# Mutating a nanobody against a HicB family antitoxin

The target is a type II toxin-antitoxin system HicB family antitoxin from Actinomycetes.

Target sequence: MVVGRPTYTALASRDGRWWLIRVPGLGHNPEDGIYTQARKRADIEPMARELIALCLEVAMDSFDVQVELPGRS

Starting nanobody, numbered sequentially along the chain: QVQLVESGGGLVQAGGSLRLSCAASRRISRSLTIAWFRQAPGKEREFVAKITWLNGRTTYGDSVKGRFTISRDNAEYLVYLQMDSLKPEDTAVYYCAASDVYLRDDDEGFFDYWGQGTQVTVSS

The predicted pose of the binder on its target:
């Protein structure tokens, strides 16, 4: 039996001069998610990946991250 | 609204130690980042140390590495700054600051909540 790589969703939105990044379903209150921020759009995925790895105590390369901007299809 | 309260400041002789405490009025988030900044008279505010709630990761300013230790009480949202081998140049008002999110950076502009500050004076 093979278990596939998990994929986590990172929701990113502008919060003034910064990007606010939320990863739902993780943390002490899974409904609230865990949060970080990034200065530039290009930093969103790296920051989300770091946040997830720290929260779950897993290797940075053991999962995939899908960045989503609310209001896009 | 979060209120941060610093305590433990005072007067100490060079080479001595002090332990500062920072208490949050309520739980903020699991992503919480808490930091200490300091400002000496006539100088810009300087990053001292920070700790992230998620995993207890700590970061220190170059001027305090090896002498200061930041730690937390996981259950209480209390943060401590143990200051050892104090020098007269450590004299400053020390501020506790917090953000609702995990922060890699130490720029004070990322912190939304600030305490009123506690004075630390190190005499020769």
């Amino acid at each position: 039996m093979v278990v596939g790589r998990p994929t986590y969703t990172a929701l990113a939105s502008r919060d003034g001069r910064w990007w606010l990044i939320r990863v739902p379903g993780l943390g002490h209150n899974p409904e609230d998610g865990i949060y970080t921020q990034a200065r530039k759009r290009a930093d969103i995925e790296p920051m989300a990946r770091e946040l997830i790895a720290l929260c779950l105590e897993v290797a940075m390369d053991s999962f995939d991250v899908q960045v989503e901007l609310p209001g896009r299809s | 609204q979060v209120q941060l309260v610093e305590s433990g400041g005072g007067l100490v002789q060079a080479g001595g130690s002090l332990r500062l405490s920072c208490a949050a009025s309520r739980r903020i988030s699991r992503s919480l980042t808490i930091a200490w900044f300091r400002q000496a008279p006539g100088k810009e505010r300087e990053f001292v140390a920070k700790i992230t709630w998620l995993n207890g990761r700590t970061t220190y300013g170059d001027s305090v590495k090896g002498r200061f230790t930041i730690s937390r009480d996981n259950a209480e949202y209390l943060v401590y700054l143990q200051m050892d081998s104090l020098k007269p140049e450590d004299t400053a008002v020390y501020y506790c600051a917090a953000s609702d999110v995990y922060l890699r950076d130490d720029d004070e502009g990322f912190f939304d909540y600030w305490g009123q500050g506690t004075q630390v004076t190190v005499s020769s």

All structures and binding effects described here are computed, not measured.

1. The starting nanobody has no reliable pose on the target. What happens when its CDR3 takes V101M and Y102K? Predicted binding is reduced. The variant cannot be placed reliably either, so no contacts explain the result, and the starting design remains the current lead.

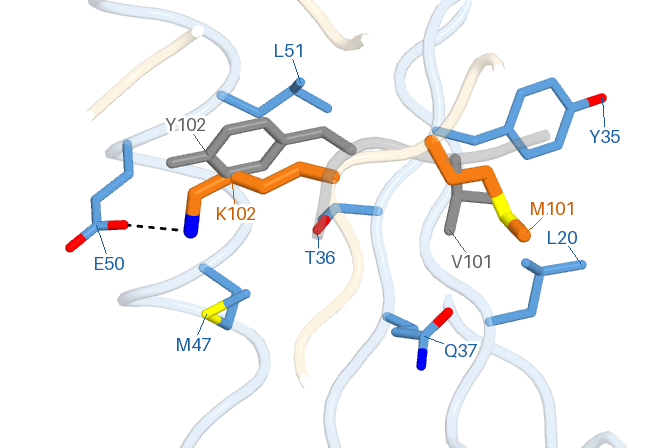
V101M and Y102K near target Y35, T36 and L51, with old side chains gray, new ones orange and target residues blue. In every panel, a dashed line is a polar contact in that particular model; the text counts only contacts that most of the models share.

2. How does V101R fare alone, with the valine's contacts still unknown? Predicted binding is essentially unchanged, and the mutation is not kept. The arginine does have modelled contacts: a salt bridge to target D15, a hydrogen bond to Q37, and packing against L20 and Y35.

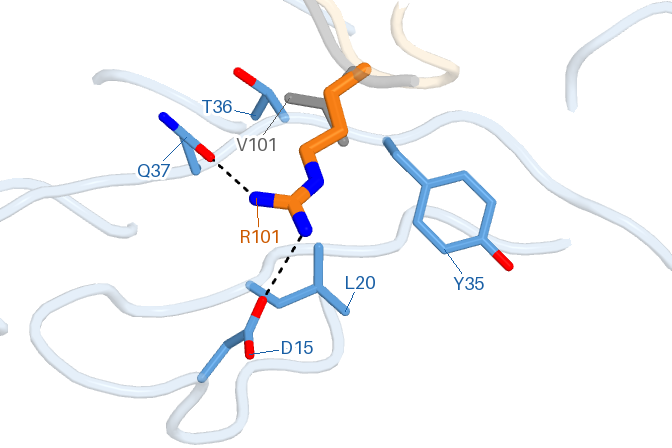
V101R beside target D15, L20, Y35 and Q37.

3. What does N55D do in CDR2, where the asparagine has no established partner? Predicted binding is greatly improved, making this the current lead. The nanobody now has a defined pose, with D55 against target L54. That contact alone does not explain why a negative charge helps.

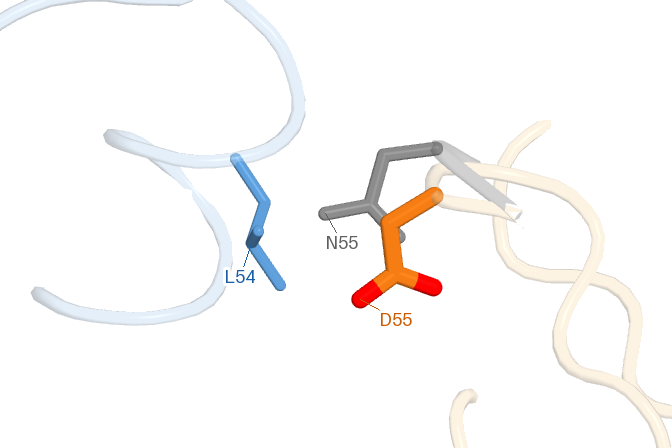
N55D beside target L54.

4. Binder L54 rests against target L54 and C55, while binder D105 in CDR3 meets target W18. What follows from L54F with D105S? The variant is expected to be a much weaker binder. Its pose becomes uncertain. The phenylalanine may crowd the target helix, but either mutation could be responsible.

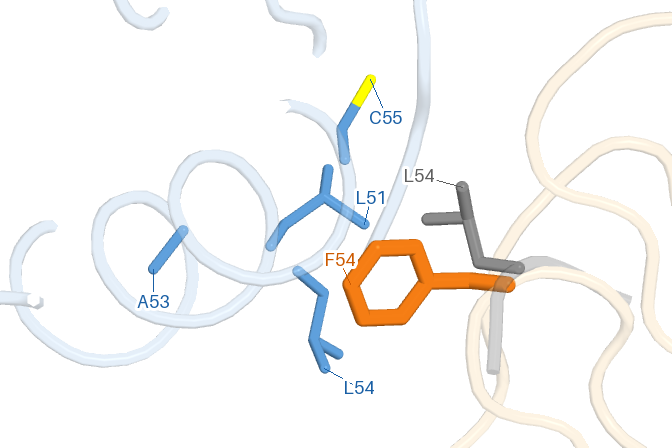
Binder L54F overlaid on the earlier pose, near target L51, L54 and C55.

5. Binder R27 in CDR1 has no consistent target contact. Does R27Y make a difference? It is predicted to be harmless, but brings no clear gain and is dropped. The tyrosine lies against target H28, a contact that apparently adds little.

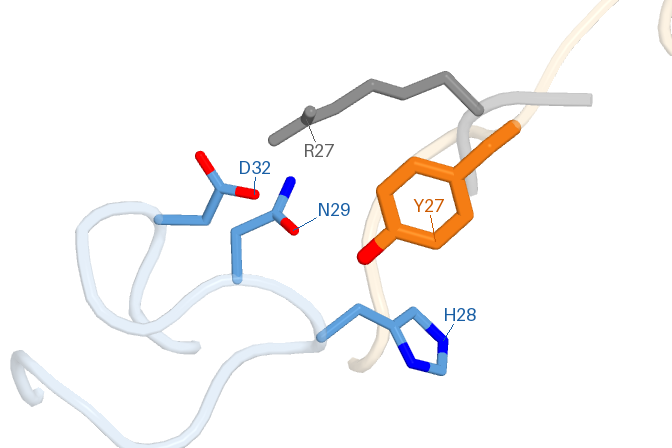
R27Y near target H28, N29 and D32.

6. Binder S29 in CDR1 only grazes target H28 and G33. What is the effect of S29Y? Predicted binding is sharply reduced. No dependable pose remains, perhaps because an aromatic ring needs more room than this target loop leaves.

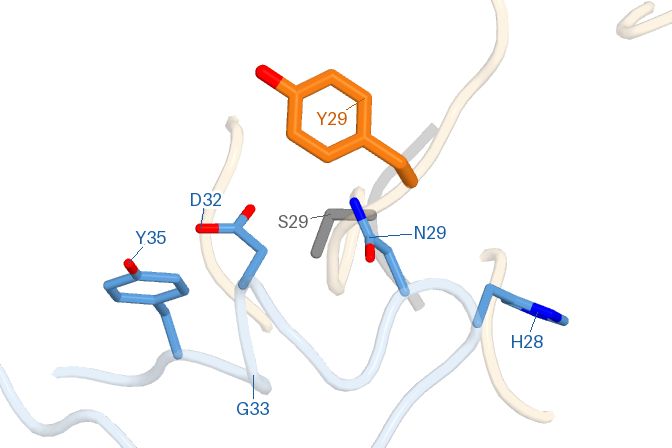
S29Y near target H28, G33 and Y35.

7. Binder D55 lies against target L54. How does D55Y compare? It is predicted to be very harmful, and the nanobody's position becomes uncertain. Although tyrosine often packs well with leucine, this site may prefer aspartate's combination of small size and negative charge.

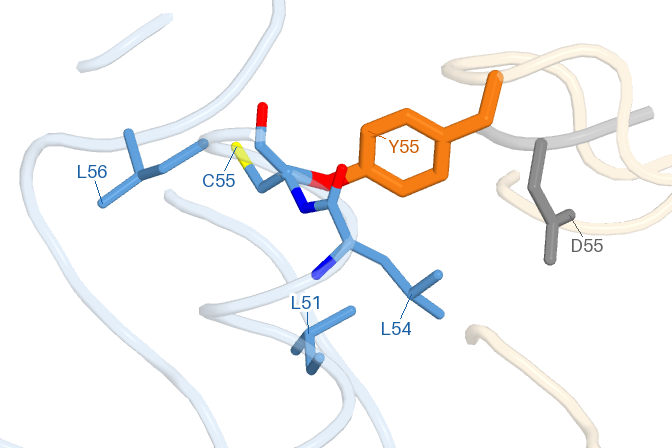
D55Y near target L51, L54 and C55.

8. Binder S31 in CDR1 touches target I34 and Y35 and hydrogen-bonds to the Y35 backbone. What does S31V do? Predicted binding is greatly reduced, with no settled pose. Valine lacks serine's hydroxyl, so the loss of that hydrogen bond is a likely cause.

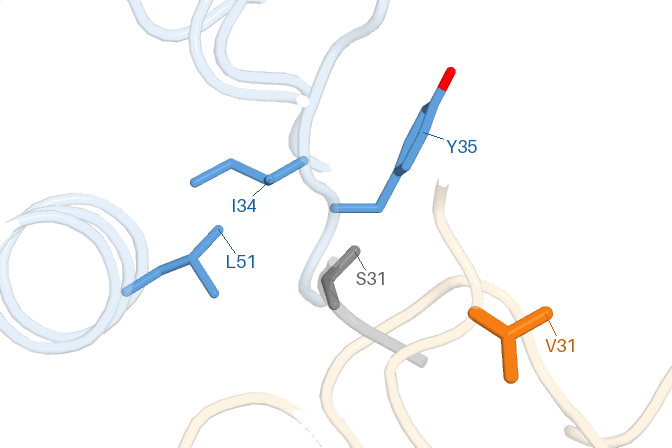
S31V overlaid on the earlier pose, near target I34, Y35 and L51.

9. Binder R30 in CDR1 hydrogen-bonds to the target's L26 backbone and touches G27, H28 and C55, while binder D105 meets target W18. What comes of R30S with D105E? Predicted binding is improved, and both enter the current lead. S30 touches target G27 and hydrogen-bonds to the backbone and side chain of H28. E105 stays against target W18, and binder F110 gains contact with target Q37. Serine may fit the target loop better, though this round cannot separate the mutations.

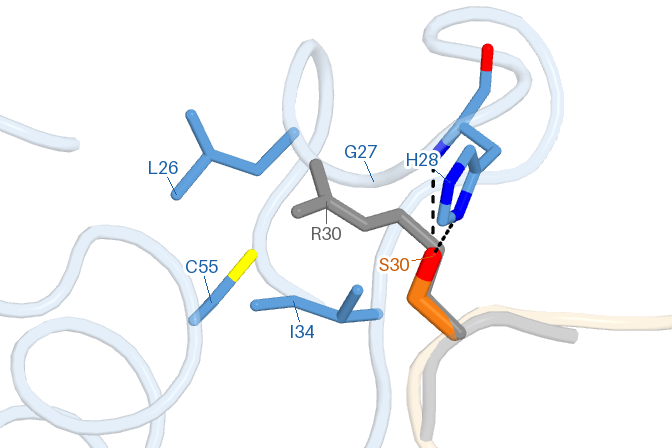
R30S near target L26, G27, H28 and C55.

10. Binder L54 in CDR2 now sits against target C55. What happens with L54G? The result is expected to be a far weaker binder, and it cannot be placed with confidence. Glycine removes the hydrophobic side chain and may loosen the loop.

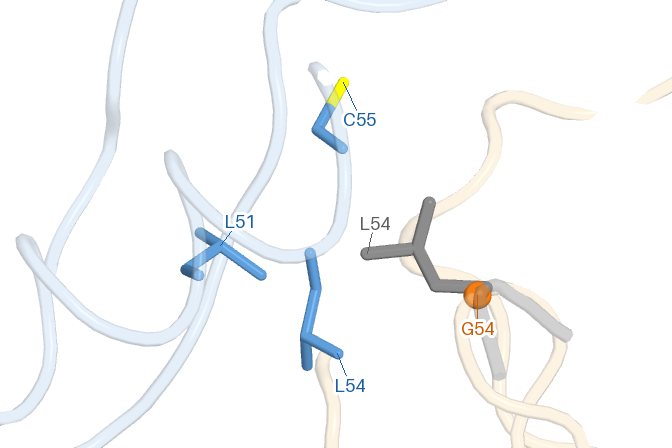
Binder L54G overlaid on the earlier pose, near target L51, L54 and C55.

11. Binder R27 still lacks a regular partner, while S31 holds target I34 and Y35. How does R27K with S31W fare? The pair is predicted to be very harmful, leaving the pose unresolved. Round 8 makes the loss of serine the likelier cause, although R27K is not tested alone.

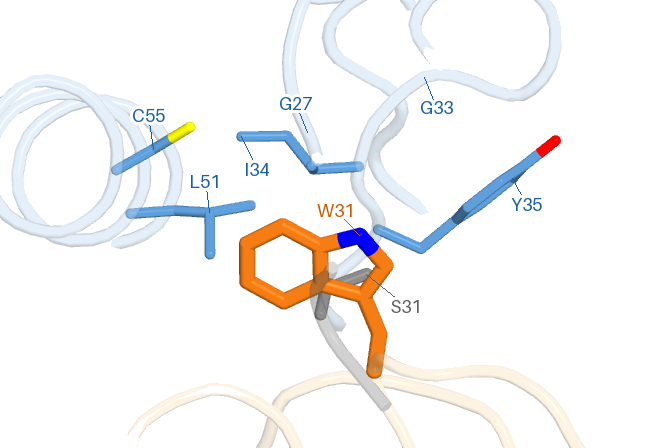
S31W near target G33, I34 and Y35.

12. Binder V101 touches target Y35, T36 and Q37. Binder Y102 uses its backbone to hydrogen-bond with the target's Y35 backbone and T36, and it contacts T36, L51 and L54. What do V101I and Y102L do together? Predicted binding is reduced. I101 trades target Q37 for L20. L102 keeps both hydrogen bonds but packs only against target L51, and binder S30 loses one bond to target H28. The aromatic ring's broader reach may be what is missing.

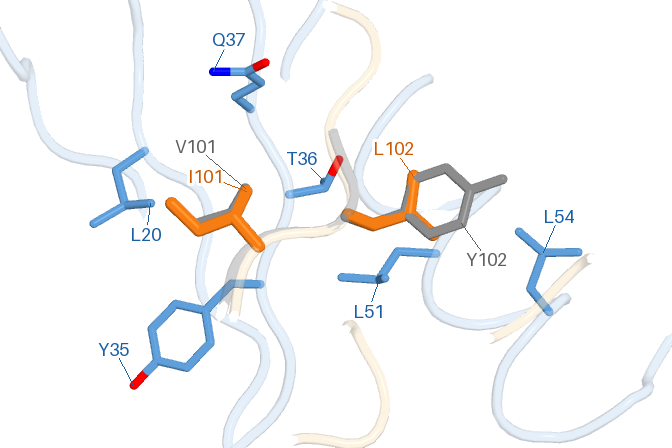
V101I and Y102L near target L20, Y35, T36 and L51.

13. Binder S31 and Y102 both bond to the target's Y35 backbone, and sit against target I34 and L51 respectively. What follows from S31E with Y102E? Predicted binding is greatly reduced, and no clear pose emerges. Placing two negative charges beside hydrophobic residues is probably costly.

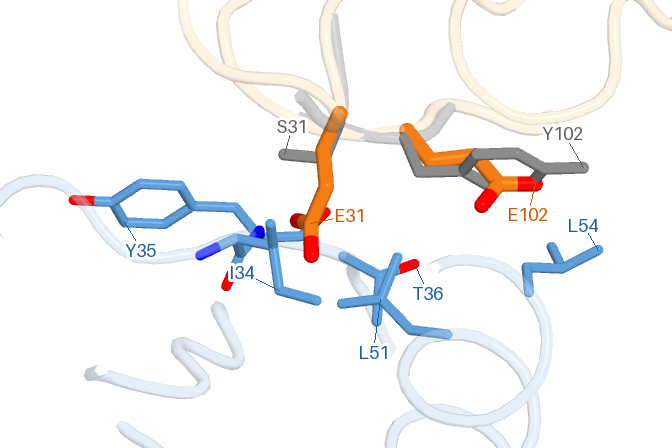
S31E and Y102E overlaid on the earlier pose, near target I34, Y35 and L51.

14. Binder R104 in CDR3 lies along target M47 and forms a salt bridge with E50. What does the charge reversal R104D do? It is predicted to be harmful. The aspartate only brushes M47 and probably repels E50. Binder S30, E105 and F110 also each lose a contact, with target H28, W18 and Q37 respectively.

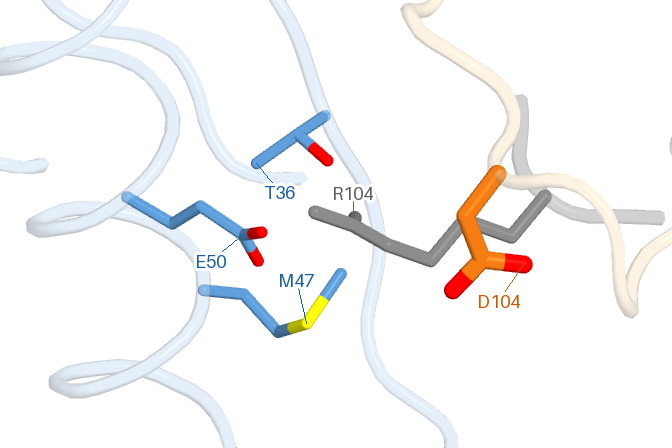
R104D near target T36, M47 and E50.

15. Binder V101 touches target Y35, T36 and Q37. How does V101R fare in the present background? The variant is expected to be a stronger binder and becomes the current lead. Arginine keeps those contacts, reaches target L20, forms a salt bridge with D15 and hydrogen-bonds to Q37, as binder E105 now does too. Since the same mutation makes little difference in round 2, its benefit seems to depend on those adopted in between.

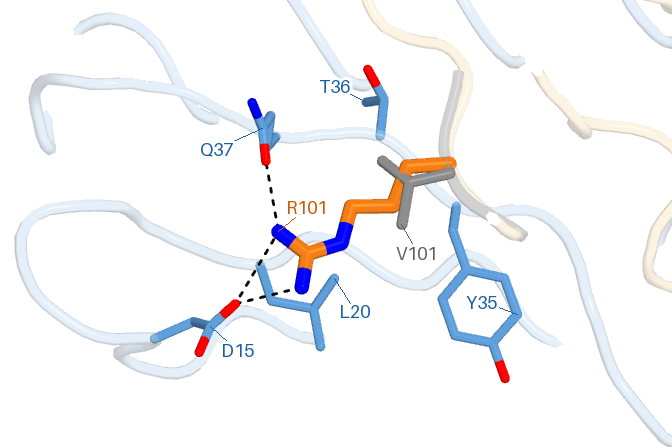
V101R beside target D15, L20, Y35, T36 and Q37.

16. Binder S31 holds target I34 and Y35, and binder D55 meets target L54. What happens when S31Y accompanies the reversion D55N? Predicted binding is reduced. Y31 finds no lasting partner, while N55 still touches target L54. Binder S30 loses contacts with target G27 and H28, and R101 stops packing against target Q37. New contacts, including a salt bridge from binder R57 to target E50, apparently fail to offset a looser CDR1.

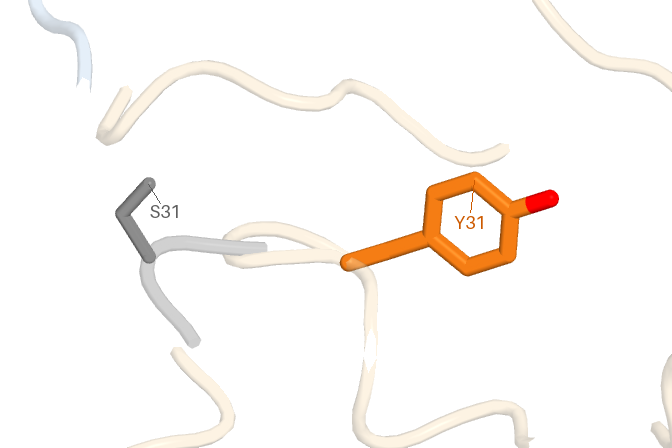
S31Y with the old binder overlaid on the new pose and no target residue close enough to draw.

17. Binder Y102 bonds through its backbone to target Y35 and T36 and leans on L51 and L54. What is the effect of Y102R? It is predicted to be very harmful. The pose becomes uncertain, probably because a charged side chain is a poor substitute for a ring beside two leucines.

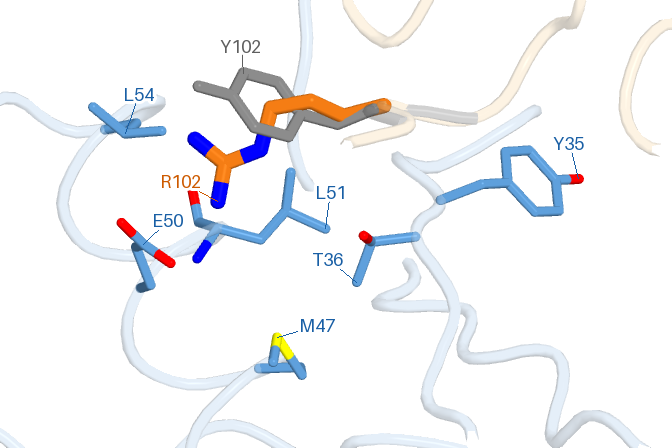
Y102R overlaid on the earlier pose, near target Y35, T36, L51 and L54.

18. Binder Y102 has those same contacts, while R104 engages target T36, M47 and E50. What do Y102P and R104P do together? Predicted binding is sharply reduced, and the nanobody cannot be placed reliably. Proline has no backbone NH to donate and no charge, so the pair likely disrupts both the backbone pairing with Y35 and the salt bridge to E50.

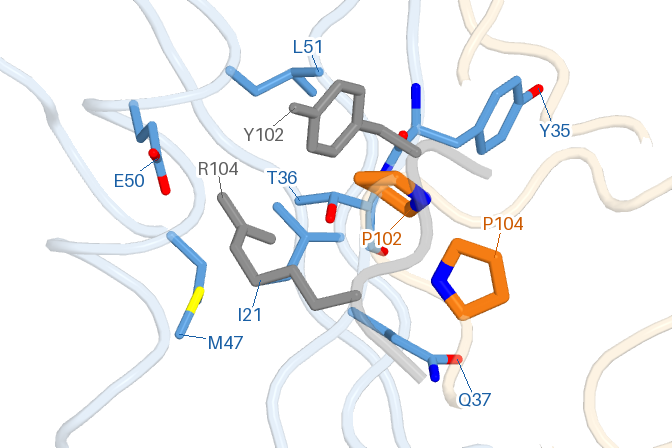
Y102P and R104P overlaid on the earlier pose, near target Y35, T36, M47 and E50.

The best design comes from round 15 and carries R30S, N55D, V101R and D105E. Its predicted binding is greatly improved over the start, and its interface is modelled with confidence.

Final sequence: QVQLVESGGGLVQAGGSLRLSCAASRRISSSLTIAWFRQAPGKEREFVAKITWLDGRTTYGDSVKGRFTISRDNAEYLVYLQMDSLKPEDTAVYYCAASDRYLREDDEGFFDYWGQGTQVTVSS

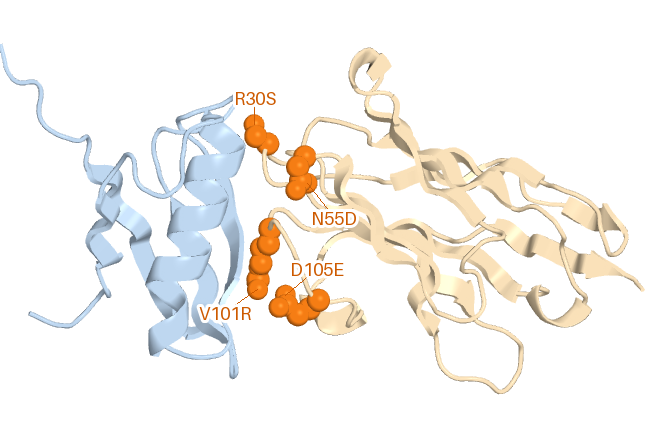
The final complex, with the target pale blue, the binder pale orange and side chains that differ from the start as orange spheres.

The predictions favor a binder whose CDR3 grips both the target's I34 to Q37 strand and its M47 to C55 helix. In the final background, arginine at binder position 101 reaches target D15 and Q37. Tyrosine at 102 pairs its backbone with the strand and covers target L51 and L54, while arginine at 104 complements target E50. Binder E105 and F110 add contacts with target W18 and Q37.

In CDR1, the predictions favor serine at 29 and 31, the latter bonding to the target's Y35 backbone. Serine at 30 is favored too, though tested only alongside E105, and position 27 accepts arginine or tyrosine. In CDR2, they favor leucine at 54 and aspartate at 55, the one mutation with a large predicted gain. They disfavor bulk at 29, 31 or 55, losing the serine at 31, glycine at 54, charge at 102, an acid at 104, and prolines placed together at 102 and 104.